Designing a minibinder against PqqA binding protein

The surface that this binder covers on its target, an alphaproteobacterial PqqA binding protein, is made of helices and adjoining loops, with both hydrophobic and charged side chains. The binder has 77 residues and meets this surface with its first helix. All structures and changes in binding described here are computed, and none has been confirmed by measurement.

Target sequence: MTDILKINESIVPKFPKHVRFRFNKPRKEWVILAPERLVKMDPIAVEILQLVDGERTVKNIASELSEKFNAPLETILADVIEMLQDLSDKGFIEENG

Starting binder sequence: SQAMIRYITYLALRKIGQINKRLERFVERKRREAGGGPLGEEARREIEAAEREAEAEIERVERAALAQIEEVIRASQ

Predicted complex (target, then binder):
Amino acid sequence: MTDILKINESIVPKFPKHVRFRFNKPRKEWVILAPERLVKMDPIAVEILQLVDGERTVKNIASELSEKFNAPLETILADVIEMLQDLSDKGFIEENG
Amino acid sequence: SQAMIRYITYLALRKIGQINKRLERFVERKRREAGGGPLGEEARREIEAAEREAEAEIERVERAALAQIEEVIRASQ
Repeated sequence: MTDILKINESIVPKFPKHVRFRFNKPRKEWVILAPERLVKMDPIAVEILQLVDGERTVKNIASELSEKFNAPLETILADVIEMLQDLSDKGFIEENG
Repeated sequence: SQAMIRYITYLALRKIGQINKRLERFVERKRREAGGGPLGEEARREIEAAEREAEAEIERVERAALAQIEEVIRASQ
């Protein structure tokens, strides 16, 4: 069957070429834009996705958010992995190879 | 302190994300039960009710977080 990327702390996440993460000014919300789809992102997803640049590892992303929110790294890391796994399963996130 | 305020903010955002994910799962289940066809009237009403409930729950999370933040600010004066 199809291969499924398993997100872990060492992965460098990025958006596929056909996927954009943008602020939608008319609706005043952050969205994922993909062919024939516009998907609204909730506030915690926005925090994570703003750090997805194809260069930061998942651990780097979690570390920055842990400092920003004064939250335990392990808690943030689990949340980041869960969110990115969900988005990867939907085709919005891939590994930078 | 500022550190405490940032953590309260994170916990609120996390709860809001959990509420939205639960709603997403509910909507997805209703669409799957429709077998890819158009949603029936009952399913549409159930989704609208779930959306209203999620909005109300999110508002409660936001108000609780703001109250906690105000208490932290007051305690620091």

Every edit is made in the binder, on the running best, which at first is the starting design.

1. Binder G17 only grazes target D42 and I44. Claim: the G17Y variant and the running best are predicted to bind about equally. True or false?

Result: False; the variant is predicted to bind far better and becomes the running best. Y17 packs against target D42, I44 and M83. The ring probably covers hydrophobic surface that glycine leaves bare, and replacing glycine may also steady the helix.

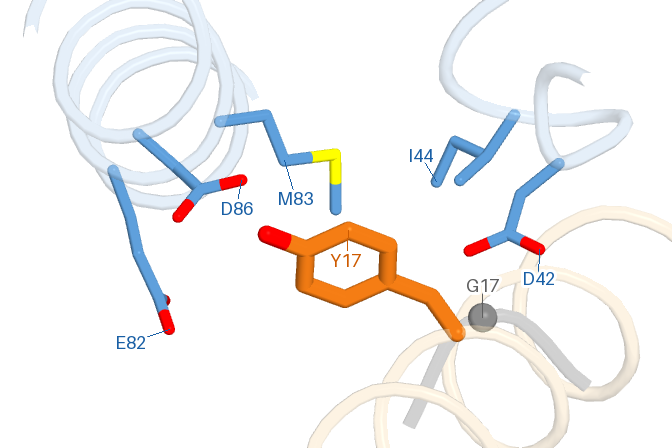
G17Y near target D42, I44, M83 and D86, with the old side chain gray, the new one orange and target residues blue. In every panel, a dashed line is a polar contact in that particular model; the text counts only contacts that most of the models share.

2. Binder Y10 packs against target I44, F69 and I76 and hydrogen-bonds to D79, while binder L13 rests on target P43, I44 and F69. Is predicted complex formation favoured or disfavoured by Y10Q with L13F?

Result: Strongly disfavoured, and the binder cannot be placed reliably. Losing the Y10 ring from its hydrophobic surroundings is a plausible cause, though the paired edits cannot be separated.

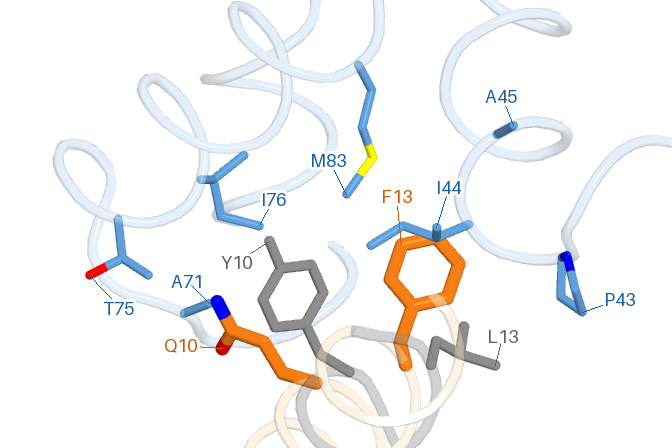
Y10Q and L13F near target P43, I44, I76 and M83.

3. Binder G40 lies in a loop and makes no lasting contact with the target. Is the G40S variant predicted to bind worse than the running best?

Result: No, it is about equivalent and is not kept. S40 also makes no lasting contact, which probably explains the indifference.

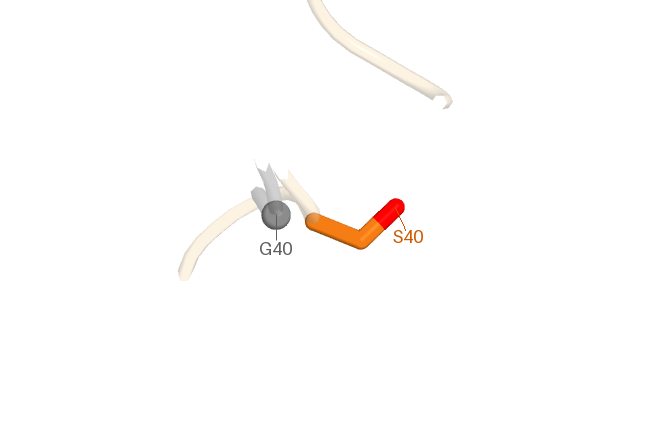
G40S, with no target residue close enough to be drawn.

4. Binder Y7 lies against target A71 and P72 and shares a backbone hydrogen bond with F69; binder L13 touches target P43, I44 and F69. Claim: a variant with Y7D and L13H is expected to bind about as well as the running best. True or false?

Result: False; it is expected to bind far worse, and no dependable arrangement emerges. Both edits bring polar groups to largely nonpolar surface, so either or both may be responsible.

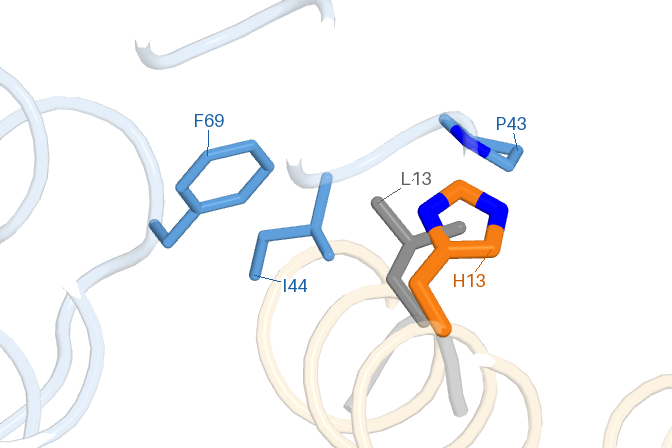
L13H beside target P43, I44 and F69.

5. Binder K21 forms a salt bridge with target D86 but also sits near the like charge of target K90. Does K21Y favour or disfavour the modelled complex?

Result: It disfavours it. Y21 packs against D86, and binder Y17 gains a hydrogen bond to that residue. These contacts, even with the repulsion removed, apparently do not repay the lost salt bridge.

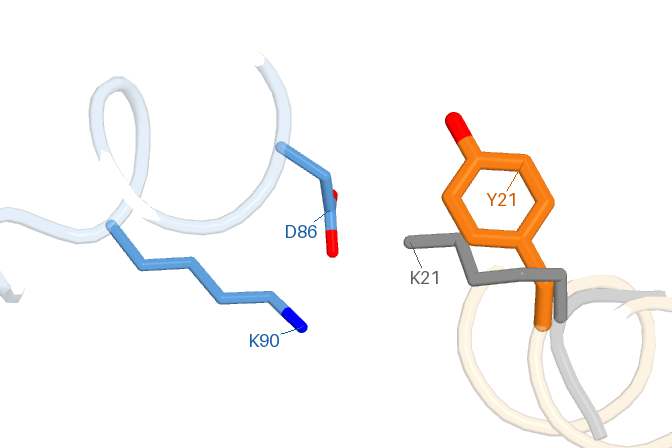
K21Y beside target D86 and K90.

6. Binder A3 touches target N70 and makes a backbone hydrogen bond to it, and binder Y7 contacts target F69, A71 and P72. With A3F and Y7H, is predicted binding worse than for the running best?

Result: Yes, far worse. F3 still touches N70 but lacks the backbone bond. H7 hydrogen-bonds to the backbone of F69 and N70 and retains A71, but loses P72 and the original backbone-to-backbone bond. The start of the helix may be seated less well, though neither edit alone can be blamed.

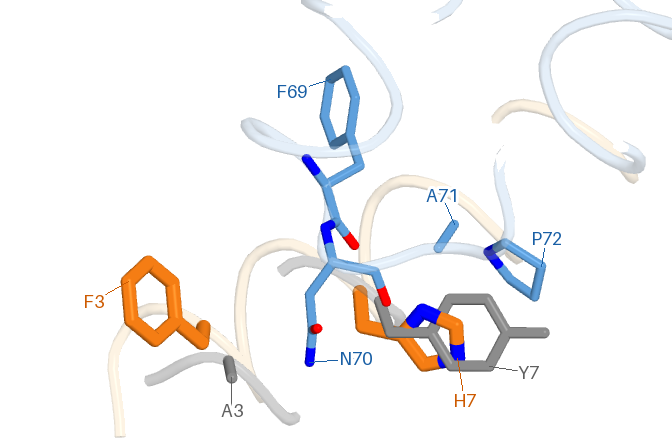
A3F and Y7H near target F69, N70, A71 and P72.

7. Binder A3 offers target N70 a methyl group and a backbone hydrogen bond. Claim: the A3R variant and the running best have about equal predicted binding. True or false?

Result: True, about equal, so A3 stays. R3 preserves those contacts and adds a hydrogen bond to N70. Such a bond from a flexible side chain, competing with water, is probably worth little.

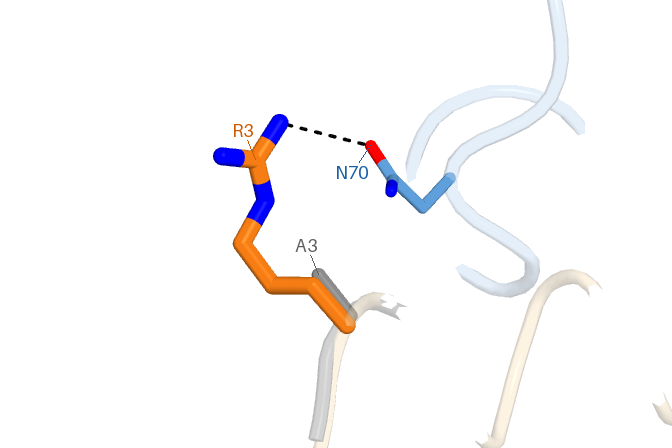
A3R beside target N70.

8. A3L puts a larger hydrophobic side chain where the binder's alanine meets target N70. Is complex formation computed to be favoured or disfavoured?

Result: Neither, and the edit is dropped. L3 keeps the packing and backbone bond with N70, while binder L13 loses touch with target I44. The backbone bond seems to matter more at position 3 than side-chain size.

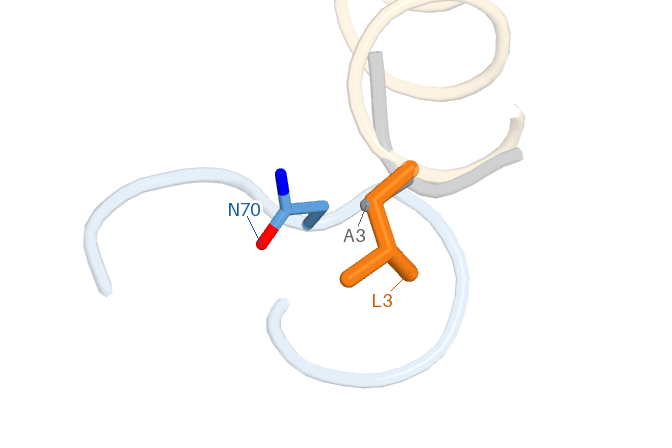
A3L beside target N70.

9. Binder L13 sits against target P43, I44 and F69. Is the L13I variant expected to bind worse than the running best?

Result: Yes, it is worse. I13 touches the same residues, but binder A3 loses its backbone bond to target N70. Isoleucine branches next to the backbone, which may shift how the helix lies.

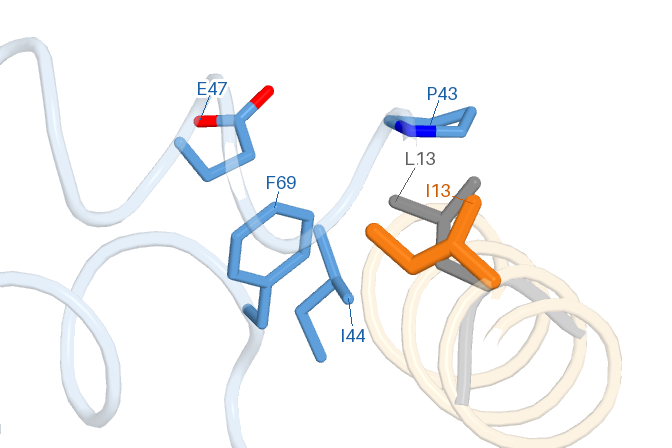
L13I near target P43, I44, E47 and F69.

10. Binder Y17 covers target D42, I44 and M83. Claim: Y17L leaves predicted binding about unchanged. True or false?

Result: False; predicted binding is far worse. L17 reaches the same residues. Binder L13 loses target I44, while binder K21 gains a salt bridge to target E82 and some like-charge pairs separate. These changes explain the large drop poorly; a broad, flat ring may simply fit better.

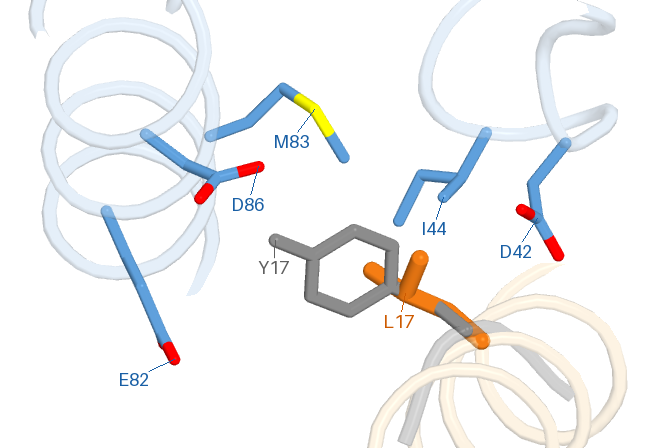
Y17L near target D42, I44, E82 and M83.

11. Binder Y7 meets target F69, A71 and P72, and binder Y17 meets target D42, I44 and M83. Is the predicted complex favoured or disfavoured by Y7M with Y17E?

Result: Strongly disfavoured, with no trustworthy model of the bound state. Glutamate at 17 would bring negative charge near target D42 and D86, a likely penalty, but Y7M may contribute too.

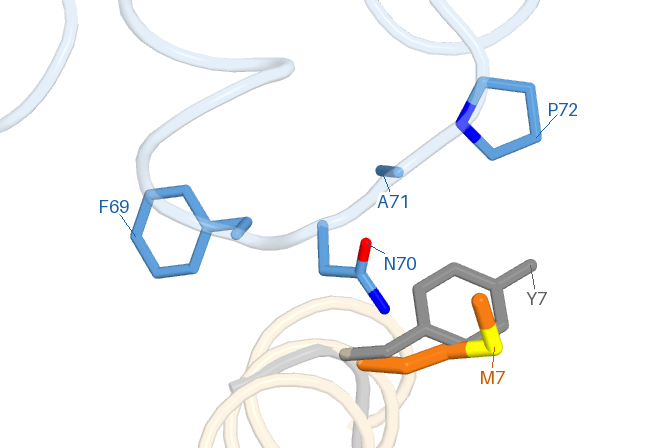
Y7M near target F69, N70, A71 and P72.

12. Y17I replaces the binder ring lying on target D42, I44 and M83 with a branched aliphatic group. Is this variant predicted to bind worse than the running best?

Result: Yes, far worse, and its position on the target is uncertain. Together with Y17L, this suggests that hydrophobicity alone is not enough at 17, and that tyrosine's shape or hydroxyl matters.

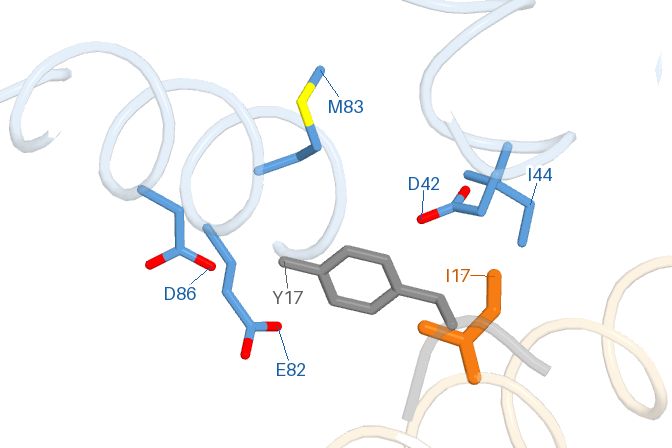
Y17I near target D42, I44, M83 and D86.

13. Binder R6 packs against target F69 and hydrogen-bonds to the backbone of K68; binder L13 contacts target P43, I44 and F69. Claim: a variant with R6P and L13Y matches the running best in predicted binding. True or false?

Result: False; it is predicted to bind better and becomes the running best, carrying both edits alongside Y17. P6 keeps F69 but gives up the K68 bond. Y13 retains leucine's partners and adds target E47, and binder I16 now touches target P43. Binder A3, Y7 and Y17 lose packing with target N70, P72 and D42, respectively. Proline may stiffen the start of the helix, or the larger ring may help; this design cannot tell which.

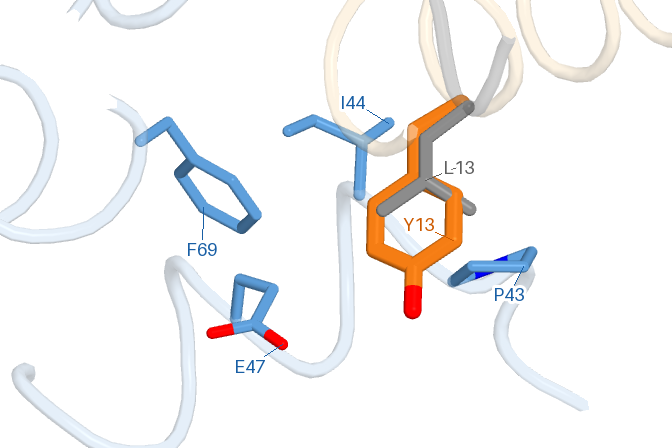
L13Y near target P43, I44, E47 and F69.

14. Binder Y10 sits among target I44, F69 and I76 and bonds to D79, while binder E24 forms a salt bridge with target K90. Do Y10H and E24D together favour or disfavour the computed complex?

Result: They strongly disfavour it, leaving no reliable placement. Histidine may be too short and polar to replace tyrosine, and aspartate may fall short of K90; their effects are not separated here.

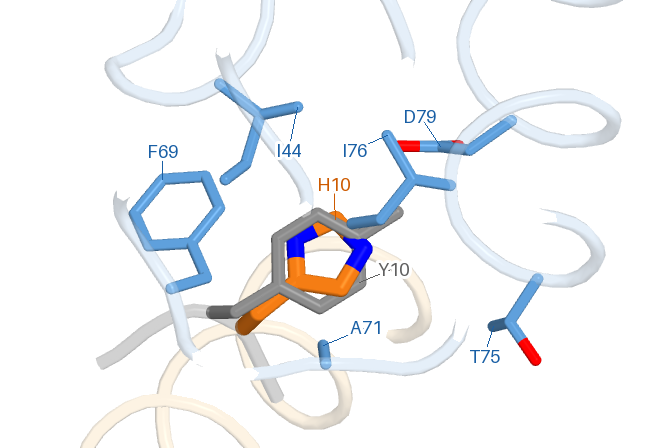
Y10H near target I44, F69, I76 and D79.

15. Binder Y13 packs against target P43, I44, E47 and F69, and binder E24 pairs with target K90. Is a variant with Y13W and E24D predicted to bind worse than the running best?

Result: No, it is about equivalent and is not kept. W13 keeps the same partners, while D24 makes no lasting contact. Binder Y7, Y10 and Y17 gain packing with target P72, D79 and D42, respectively, and binder I16 loses P43. Unless these gains mask a cost, the K90 bridge is dispensable, which points to Y10H as the trouble in design 14.

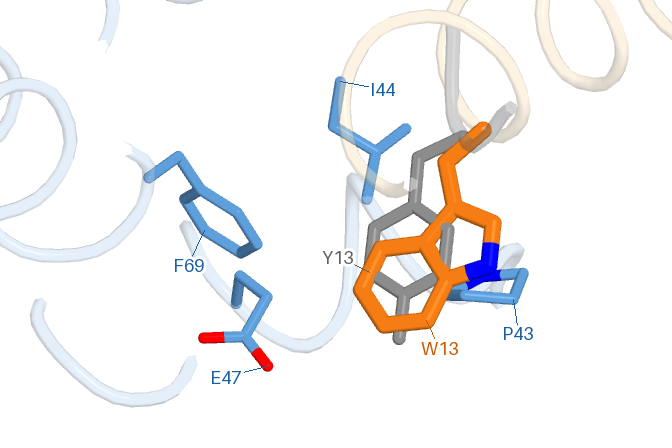
Y13W near target P43, I44, E47 and F69.

16. Binder Y10 combines packing on target I44, F69 and I76 with a hydrogen bond to D79. Claim: the Y10K variant is expected to bind about as well as the running best. True or false?

Result: False; it is expected to bind far worse, and the model finds no convincing complex. Lysine could in principle pair with D79, but probably cannot fill the hydrophobic site as the ring does. This edit isolates position 10 and agrees with the glutamine and histidine variants.

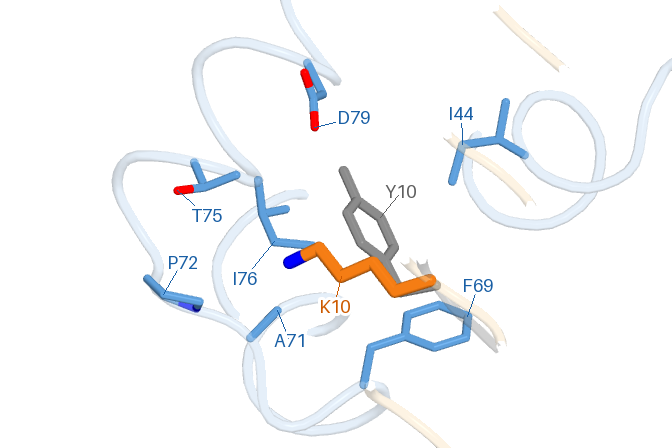
Y10K near target I44, F69, I76 and D79.

17. Binder P6 rests on target F69. Is predicted complex formation favoured or disfavoured by P6I?

Result: Strongly disfavoured. I6 still touches F69, but the backbone bonds from binder A3 to target N70 and from binder Y7 to target F69 both disappear. Arginine and proline each allow those bonds, so isoleucine's bulk near the backbone may push this end of the helix out of place.

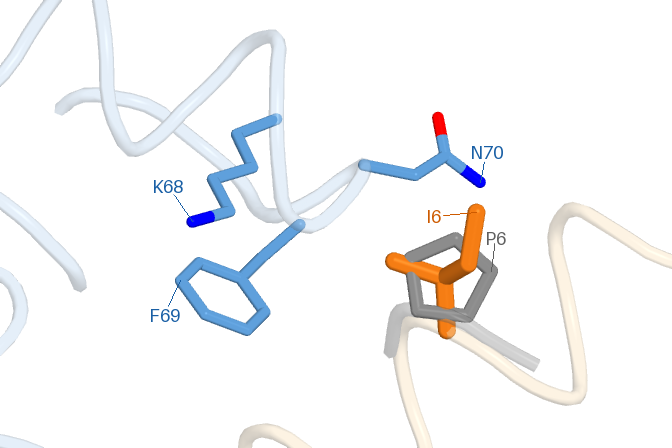
P6I near target K68, F69 and N70.

18. Binder A3 makes a backbone bond to target N70; binder Y7 makes one to target F69 and packs against A71. With A3G and Y7V, is modelled binding worse than for the running best?

Result: Yes, it is worse. Both backbone bonds survive, but V7 packs against N70 instead of A71. The lost ring may be the cost, or the lower helix propensity of glycine and valine; the pair leaves this open.

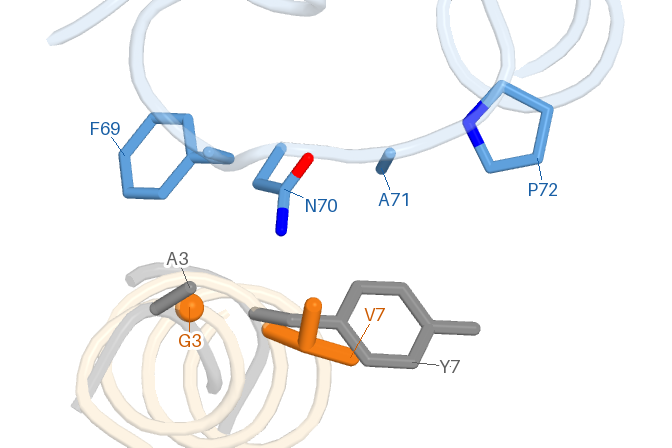
A3G and Y7V near target F69, N70, A71 and P72.

19. Binder Y13 contacts target P43, I44, E47 and F69, and Y13L restores the starting residue. Claim: this variant and the running best are predicted to bind about equally. True or false?

Result: True, about equally, so Y13 stays. L13 lacks the E47 contact, and binder I16 loses target P43. Binder Y7 regains target P72, Y17 regains D42, and binder N20 hydrogen-bonds to D42. Since leucine serves about as well, the gain in design 13 probably owes more to R6P than to L13Y.

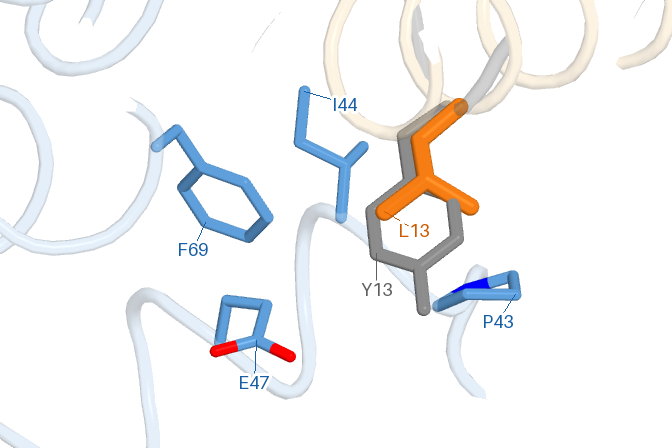
Y13L near target P43, I44, E47 and F69.

The overall best is design 13, carrying R6P, L13Y and G17Y. It is predicted to bind far better than the starting design, and its interface is modelled with confidence.

Final binder sequence: SQAMIPYITYLAYRKIYQINKRLERFVERKRREAGGGPLGEEARREIEAAEREAEAEIERVERAALAQIEEVIRASQ

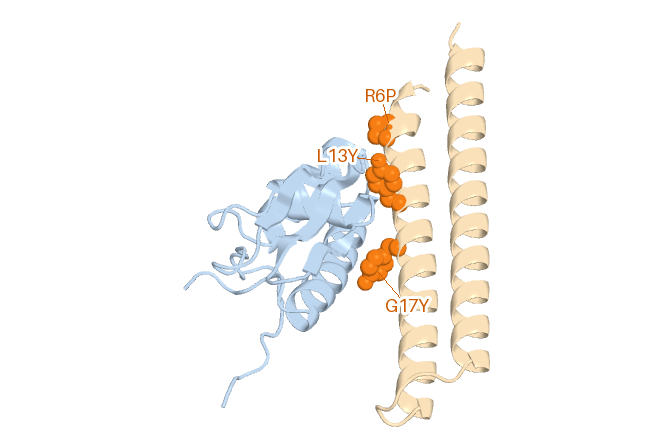
The final complex, with the target pale blue, the binder pale orange and side chains that differ from the start as orange spheres.

The predictions favour a helix that covers the target's hydrophobic surface, with tyrosines at binder positions 10 and 17. Y10 spans target I44, F69 and I76 while bonding to D79, and Y17 covers I44 and M83. Smaller polar or charged replacements at 10 and aliphatic ones at 17 are best avoided. Position 13, over target P43, I44 and F69, accepts leucine, tyrosine and apparently tryptophan, but isoleucine is disfavoured.

Near the start of the helix, the models favour preserving the backbone bonds to target F69 and N70, with proline at binder position 6 and not isoleucine. Position 3 tolerates alanine, arginine or leucine. Tyrosine is the safest choice at 7, although it is only ever replaced alongside another edit. Among the charged contacts, the predictions favour keeping binder K21 opposite target D86. The salt bridge from binder E24 to target K90 appears less important, and the one from binder R14 to target D79 remains in the final model but is untested.